The target is an HNH endonuclease from Actinomycetes, possibly a single domain of it: MNKRFCCESCQVCFNQELRRARKRGLPSQRINRAEVFARDNYTCHICLKSIEDKPVVDHLIPLALKDSPGHVWENVAAAHAYCNGSKGARVRPEDYDLYIRLSLGGSVCA

The starting binder is a nanobody: DVQLVESGGGLVQPGGSLRLSCAASESIFRFYPMAWYRQGPGEQRELVAVIFGNGITYYADSVKGRFTISRDNAKNMVYLLMSNLRPEDTAVYYCNRLSSGPWGQGTQVTVSS

Structure prediction before any mutation:
Amino acid sequence: MNKRFCCESCQVCFNQELRRARKRGLPSQRINRAEVFARDNYTCHICLKSIEDKPVVDHLIPLALKDSPGHVWENVAAAHAYCNGSKGARVRPEDYDLYIRLSLGGSVCA
Amino acid sequence: DVQLVESGGGLVQPGGSLRLSCAASESIFRFYPMAWYRQGPGEQRELVAVIFGNGITYYADSVKGRFTISRDNAKNMVYLLMSNLRPEDTAVYYCNRLSSGPWGQGTQVTVSS
């Protein structure tokens, strides 16, 4: 288990995202944080640089947006905490592009 | 059981128009982005257009400006309006959520003079 950058509060927060998606009636899957980081080769999808400490998982299309695809594998990606905070609840054109790439078996790097 | 039913294909002259329809079961495609794909003779299946649940769309460069994807979430229907059709648009067109299989039988579009 790769826990060097994850704390219990991060896991609790991520588990709550699944619950939030279910409460909104959105698609939801149980997702392992470590598997997301490994898929993304610890690369931040926002700035496209390596994440060396304390990665977070970002929803590409936030759960708060109407008709979000929800808490699913194709709608999550690795990010720096700072980059995720700067993005906030916004959706960029690149986030839709990444969703499409992940759905087709592609990767974070463009 | 997963059901995807494409329809609306046919033979059309260059410059013509067709409207494809896709009926999908709610359990597969509710809230999911939906897509049209096509496969020409001897070619790999390629992504043509995507529509997200919130209405945001994306198109392959080869069809941008000519094709319009739309969806009716209440009816679990997806549409592809194809205008100014060209011979290279000849293919079997498939509807699916934005992922791999399962696939329907598709609907044949043939653009020929």

The site combines target helix residues P93, Y96, D97, Y99, I100, S103 and L104 with loop residues G25, L26, P27, I61 and K66 to P69. All three nanobody CDRs contact it. Numbering is sequential along each chain, not an antibody scheme.

Every structure and binding effect here comes from computation, not experiment. Mutations are always in the binder, and each mutant is built from and compared with the incumbent, the best design so far.

Q: Binder G53 grazes target D67, and binder Y58 rests on target I100. What does G53S+Y58K do in CDR2?

A: Predicted affinity falls sharply, and no reliable pose emerges. Losing the ring against target I100 may matter, but the two mutations are not separated here.

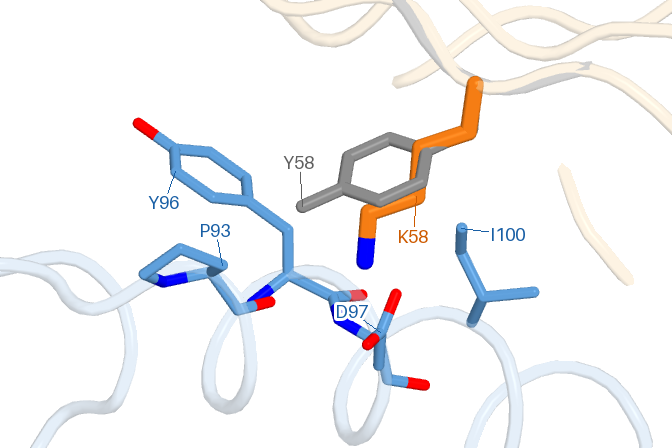
Y58K laid onto the incumbent's pose near target P93, Y96, D97 and I100, with the old side chain gray, the new orange and the target blue. The close-ups each come from a single predicted structure, whose polar contacts are dashed; the text follows the consensus of the predictions, so the two can differ.

Q: In CDR3, binder L98 packs against target Y99, I100 and S103, with a backbone hydrogen bond to S103. What about G53L+L98E, which also replaces the glycine beside target D67?

A: The pair is predicted to destabilize the complex greatly, leaving the pose uncertain. Charge on a largely hydrophobic patch could be costly, as could bulk at 53.

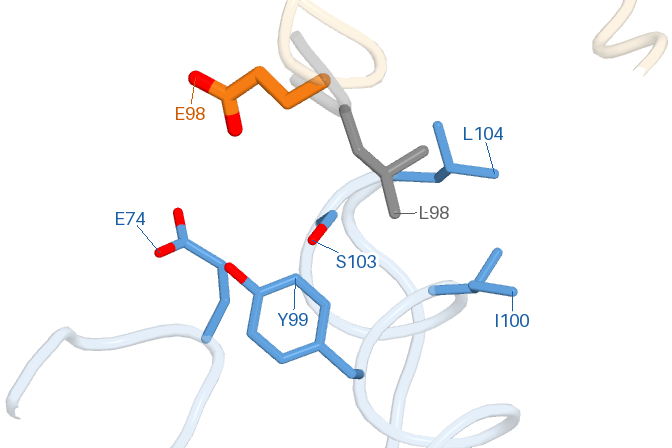
L98E laid onto the incumbent's pose, with target Y99, I100, S103 and L104.

Q: Binder N54 hydrogen-bonds to target Y96. How does N54G fare?

A: Predicted affinity rises, and this mutant becomes the incumbent. The hydrogen bond is gone, and glycine only brushes target D67. Its backbone freedom may help CDR2 settle against the target.

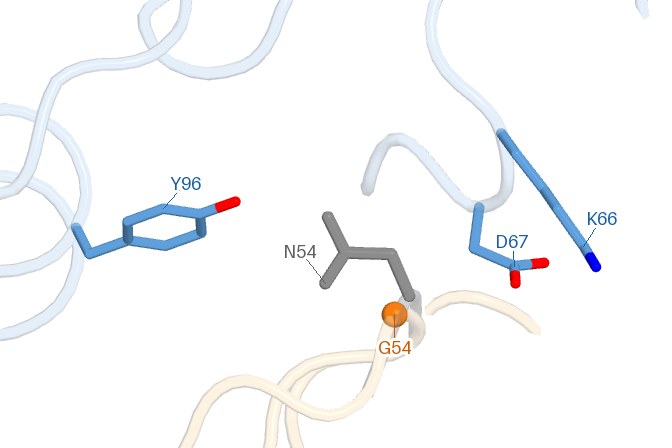
N54G with target K66, D67 and Y96.

Q: Binder G54 brushes target D67, while binder L98 lies on target Y99, I100 and S103. What follows from G54H+L98W?

A: Predicted affinity drops steeply, with no dependable pose. Either new ring could crowd the interface.

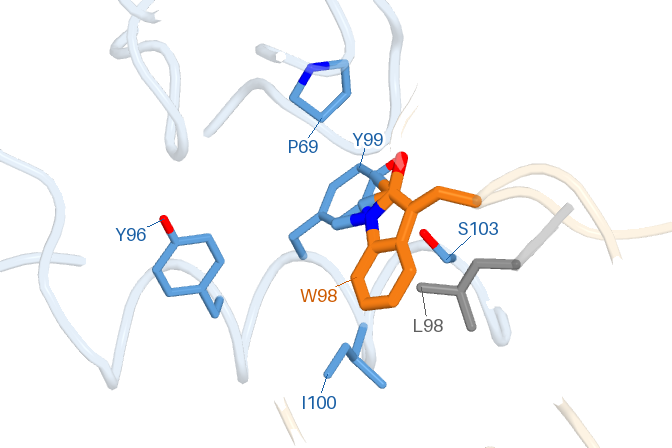
L98W with target P69, Y96, Y99, I100 and S103.

Q: What if L98S alone changes the leucine on target Y99, I100 and S103?

A: It is predicted to destabilize the complex severely, and the binder cannot be placed with confidence. Small, polar serine probably loses hydrophobic packing that leucine provides.

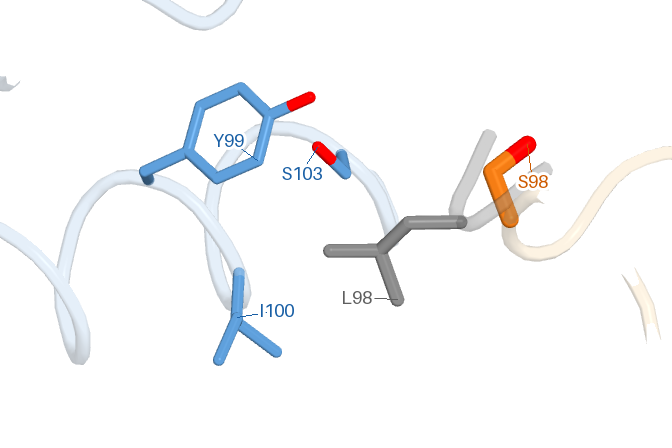
L98S with target Y99, I100 and S103.

Q: Binder I56 leans on target Y96. What is the effect of I56N?

A: Predicted affinity is about unchanged, so the incumbent stays. Asparagine also packs against target Y96, suggesting that this contact does not require a hydrophobic side chain.

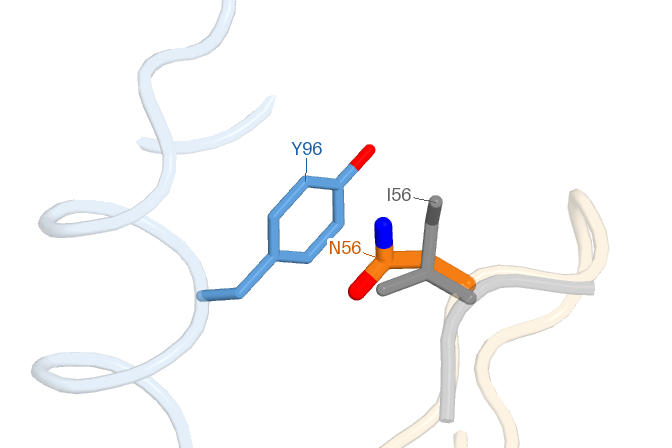
I56N beside target Y96.

Q: Binder Y58 sits against target I100. What does Y58R do?

A: It is predicted to stabilize the complex and is carried forward. Arginine keeps the contact with target I100, adding a salt bridge to target D97 and a hydrogen bond to the backbone of target P93. Its long stem and charged tip seem to suit a hydrophobic spot beside an acid.

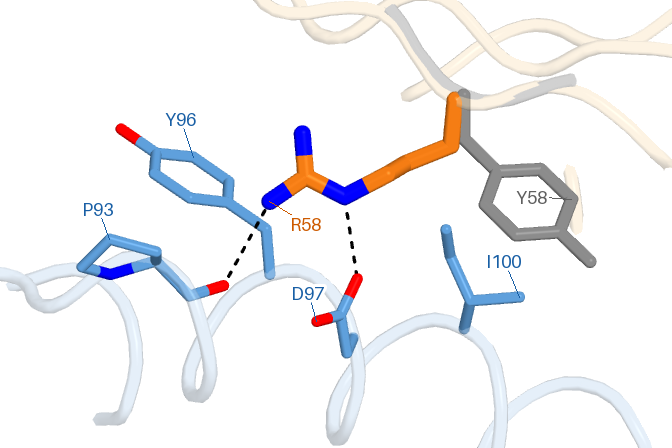
Y58R with target P93, Y96, D97 and I100.

Q: Binder R58 now engages target P93, D97 and I100. How does R58Q compare?

A: Predicted affinity plunges, and no convincing pose remains. Shorter, neutral glutamine cannot form the salt bridge and may also lack the packing surface of arginine or tyrosine.

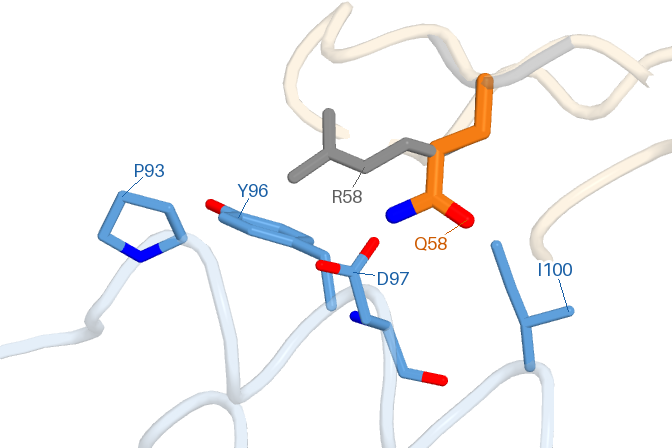
R58Q laid onto the incumbent's pose, with target P93, Y96, D97 and I100.

Q: In CDR1, binder F31 packs against target L26, P27 and D67. What happens with F31Y?

A: A large fall in affinity is predicted, with the pose unresolved. The added hydroxyl may find neither room nor a suitable partner among these loops.

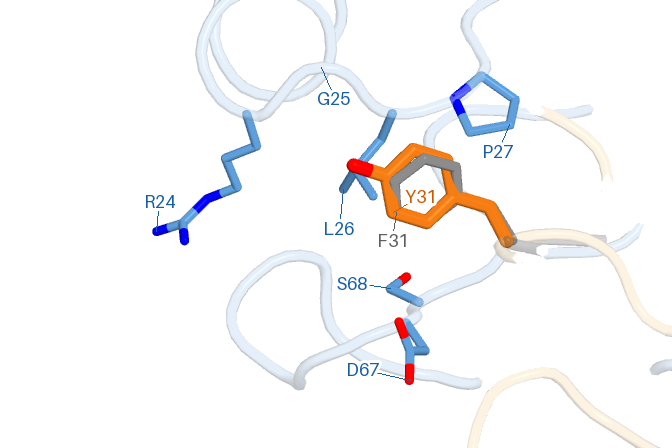
F31Y laid onto the incumbent's pose, with target L26, P27 and D67.

Q: Binder F52 nestles among target I61, Y96, Y99 and I100. What about F52Y?

A: This is predicted to destabilize the complex strongly and yields no trustworthy pose. Burying a hydroxyl in this hydrophobic cluster probably costs both space and contact with water.

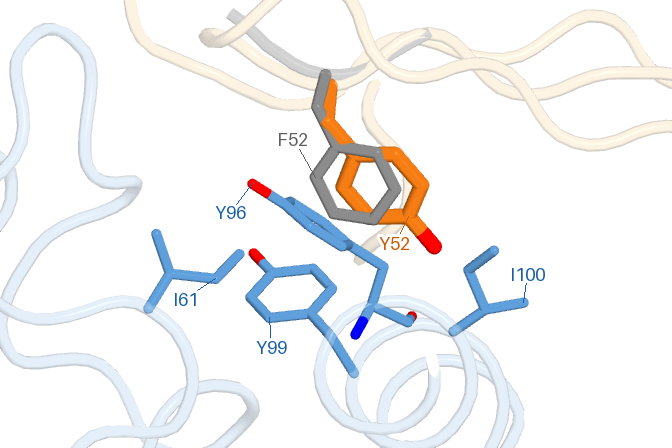
F52Y laid onto the incumbent's pose, with target I61, Y96, Y99 and I100.

Q: Binder F31 meets target L26, P27 and D67, and binder R58 meets target P93, D97 and I100. How does F31M+R58E fare?

A: Predicted affinity is far lower, and the pose is uncertain. Glutamate may repel target D97, and methionine lacks the flat ring, but neither effect is isolated.

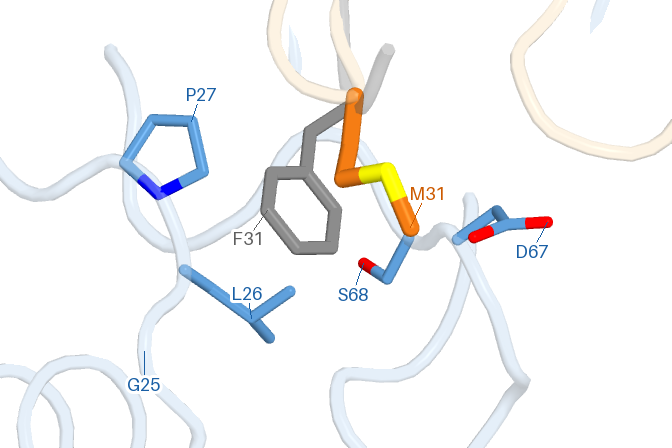
F31M laid onto the incumbent's pose, with target L26, P27 and D67.

Q: Binder G53 lightly touches target D67. What does G53S do by itself?

A: Predicted affinity holds level, and the mutation is not kept. Serine hydrogen-bonds to the backbone of target K66, perhaps offsetting lost flexibility. This points to Y58K as the problem in the first mutant, although the background has since changed.

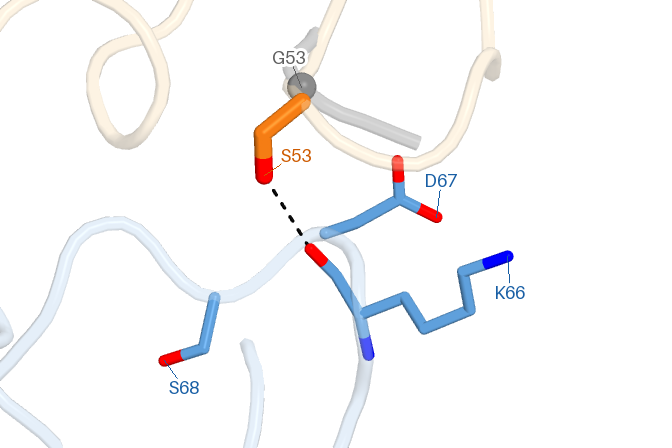
G53S with target K66, D67 and S68.

Q: Binder G54 makes only glancing contact with target D67. What comes of G54L?

A: Predicted affinity falls. Leucine packs against target D67, but a greasy side chain is a poor partner for a carboxylate. Since glycine also outperforms asparagine here, the loop may prefer no side chain.

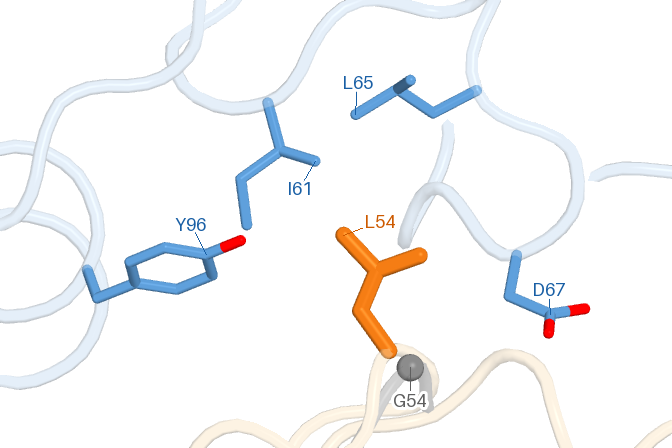
G54L with target I61, L65, D67 and Y96.

Q: Binder I28 in CDR1 skims target G25 and P27, and binder I56 rests on target Y96. What does I28M+I56V do?

A: The pair is predicted to stabilize the complex and gives the new incumbent. Binder M28 has no lasting target contact, while binder F31 gains packing on target G25. Binder V56 keeps target Y96 and adds packing and a backbone hydrogen bond with target D67. The smaller valine may let CDR2 sit closer, but neither mutation can be credited alone.

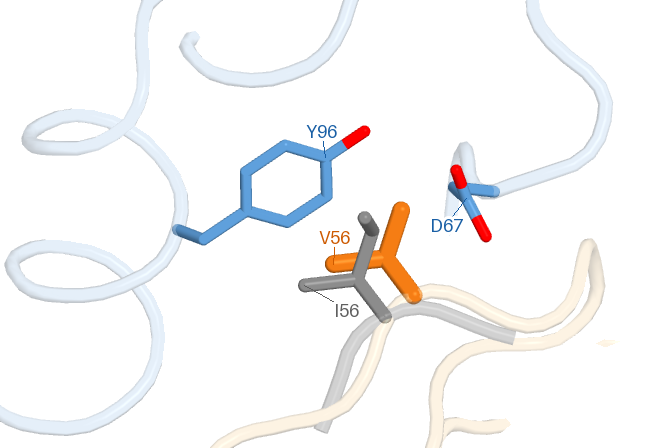
I56V with target D67 and Y96.

Q: Binder V50 touches target I100, and binder F52 contacts target I61, D67, Y96, Y99 and I100. What about V50L+F52S?

A: Predicted affinity falls a long way, with no credible pose. Removing the ring plausibly leaves a cavity that leucine cannot fill, though leucine could also do harm itself.

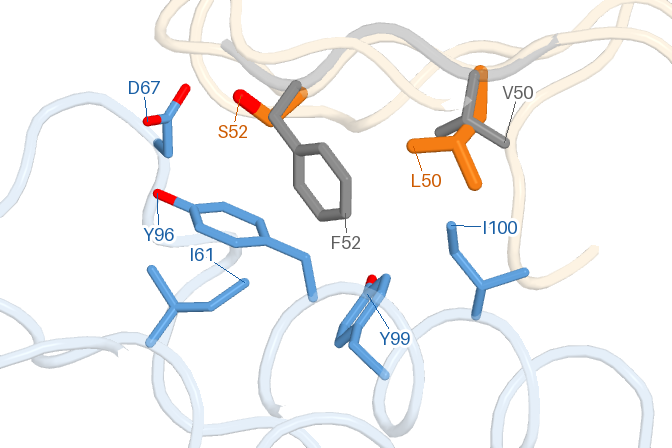
V50L+F52S laid onto the incumbent's pose, with target I61, D67, Y96, Y99 and I100.

Q: Binder G53 now grazes target K66 and D67. How does G53A fare?

A: It is predicted to destabilize the complex markedly. Alanine still brushes target D67, but binder G54 loses a backbone-to-backbone hydrogen bond with target K66. The methyl may shift the loop without offering serine's compensating hydrogen bond.

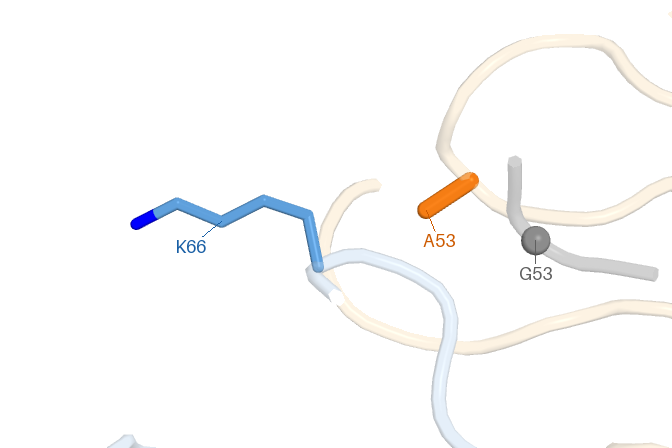
G53A beside target K66.

Q: Binder G53 lies beside target K66 and D67, while binder V56 packs on target Y96 and D67 and bonds to D67 through its backbone. What does G53A+V56F do?

A: Predicted affinity is about the same, and the incumbent stays. Binder A53 grazes target K66 and D67, and binder F56 packs only on target Y96. The hydrogen bonds from binder G54 to target K66 and from binder R58 to target P93 are also lost. Phenylalanine apparently offsets the cost of alanine, but the contacts do not explain how, so that lost K66 bond cannot be the whole story for G53A.

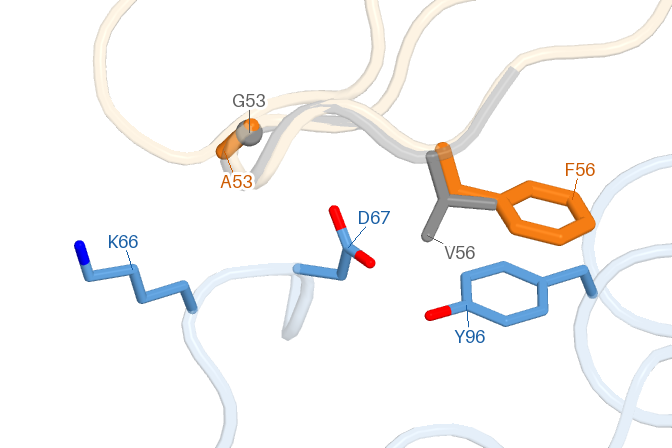
G53A+V56F with target K66, D67 and Y96.

The best design overall carries I28M+N54G+I56V+Y58R. Its modelled interface is confident, and its predicted affinity is far above that of the start: DVQLVESGGGLVQPGGSLRLSCAASESMFRFYPMAWYRQGPGEQRELVAVIFGGGVTRYADSVKGRFTISRDNAKNMVYLLMSNLRPEDTAVYYCNRLSSGPWGQGTQVTVSS

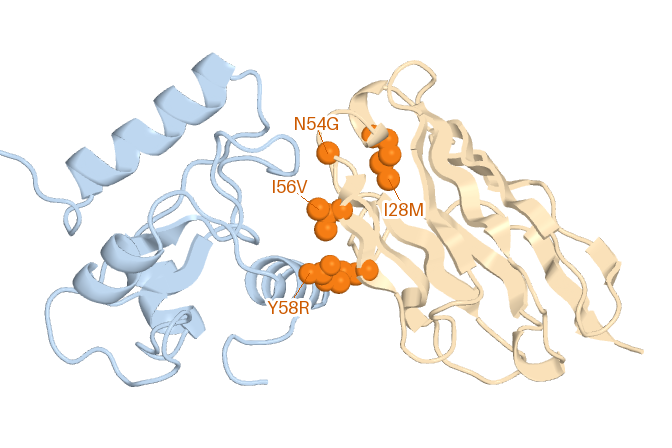
The final complex, with the target pale blue, the binder pale orange and side chains that differ from the start as orange spheres.

For this target, the predictions favor a hydrophobic core: binder F52 among target I61, Y96, Y99 and I100, binder L98 against target Y99, I100 and S103, and binder F31 on target G25 to P27. Binder Y32, P33 and V50 add packing, though none is varied alone. At the edge, they favor arginine at binder 58, bridging to target D97 while contacting P93 and I100.

They also favor a compact CDR2, with binder G54, G55 and V56 offering backbone hydrogen bonds to target D67, and G54 another to K66. Binder position 53 suits glycine or serine, while 56 is more forgiving. The predictions argue against a hydroxyl on the ring at binder 31 or 52, serine at 98, glutamine at 58, leucine at 54 and alanine on its own at 53.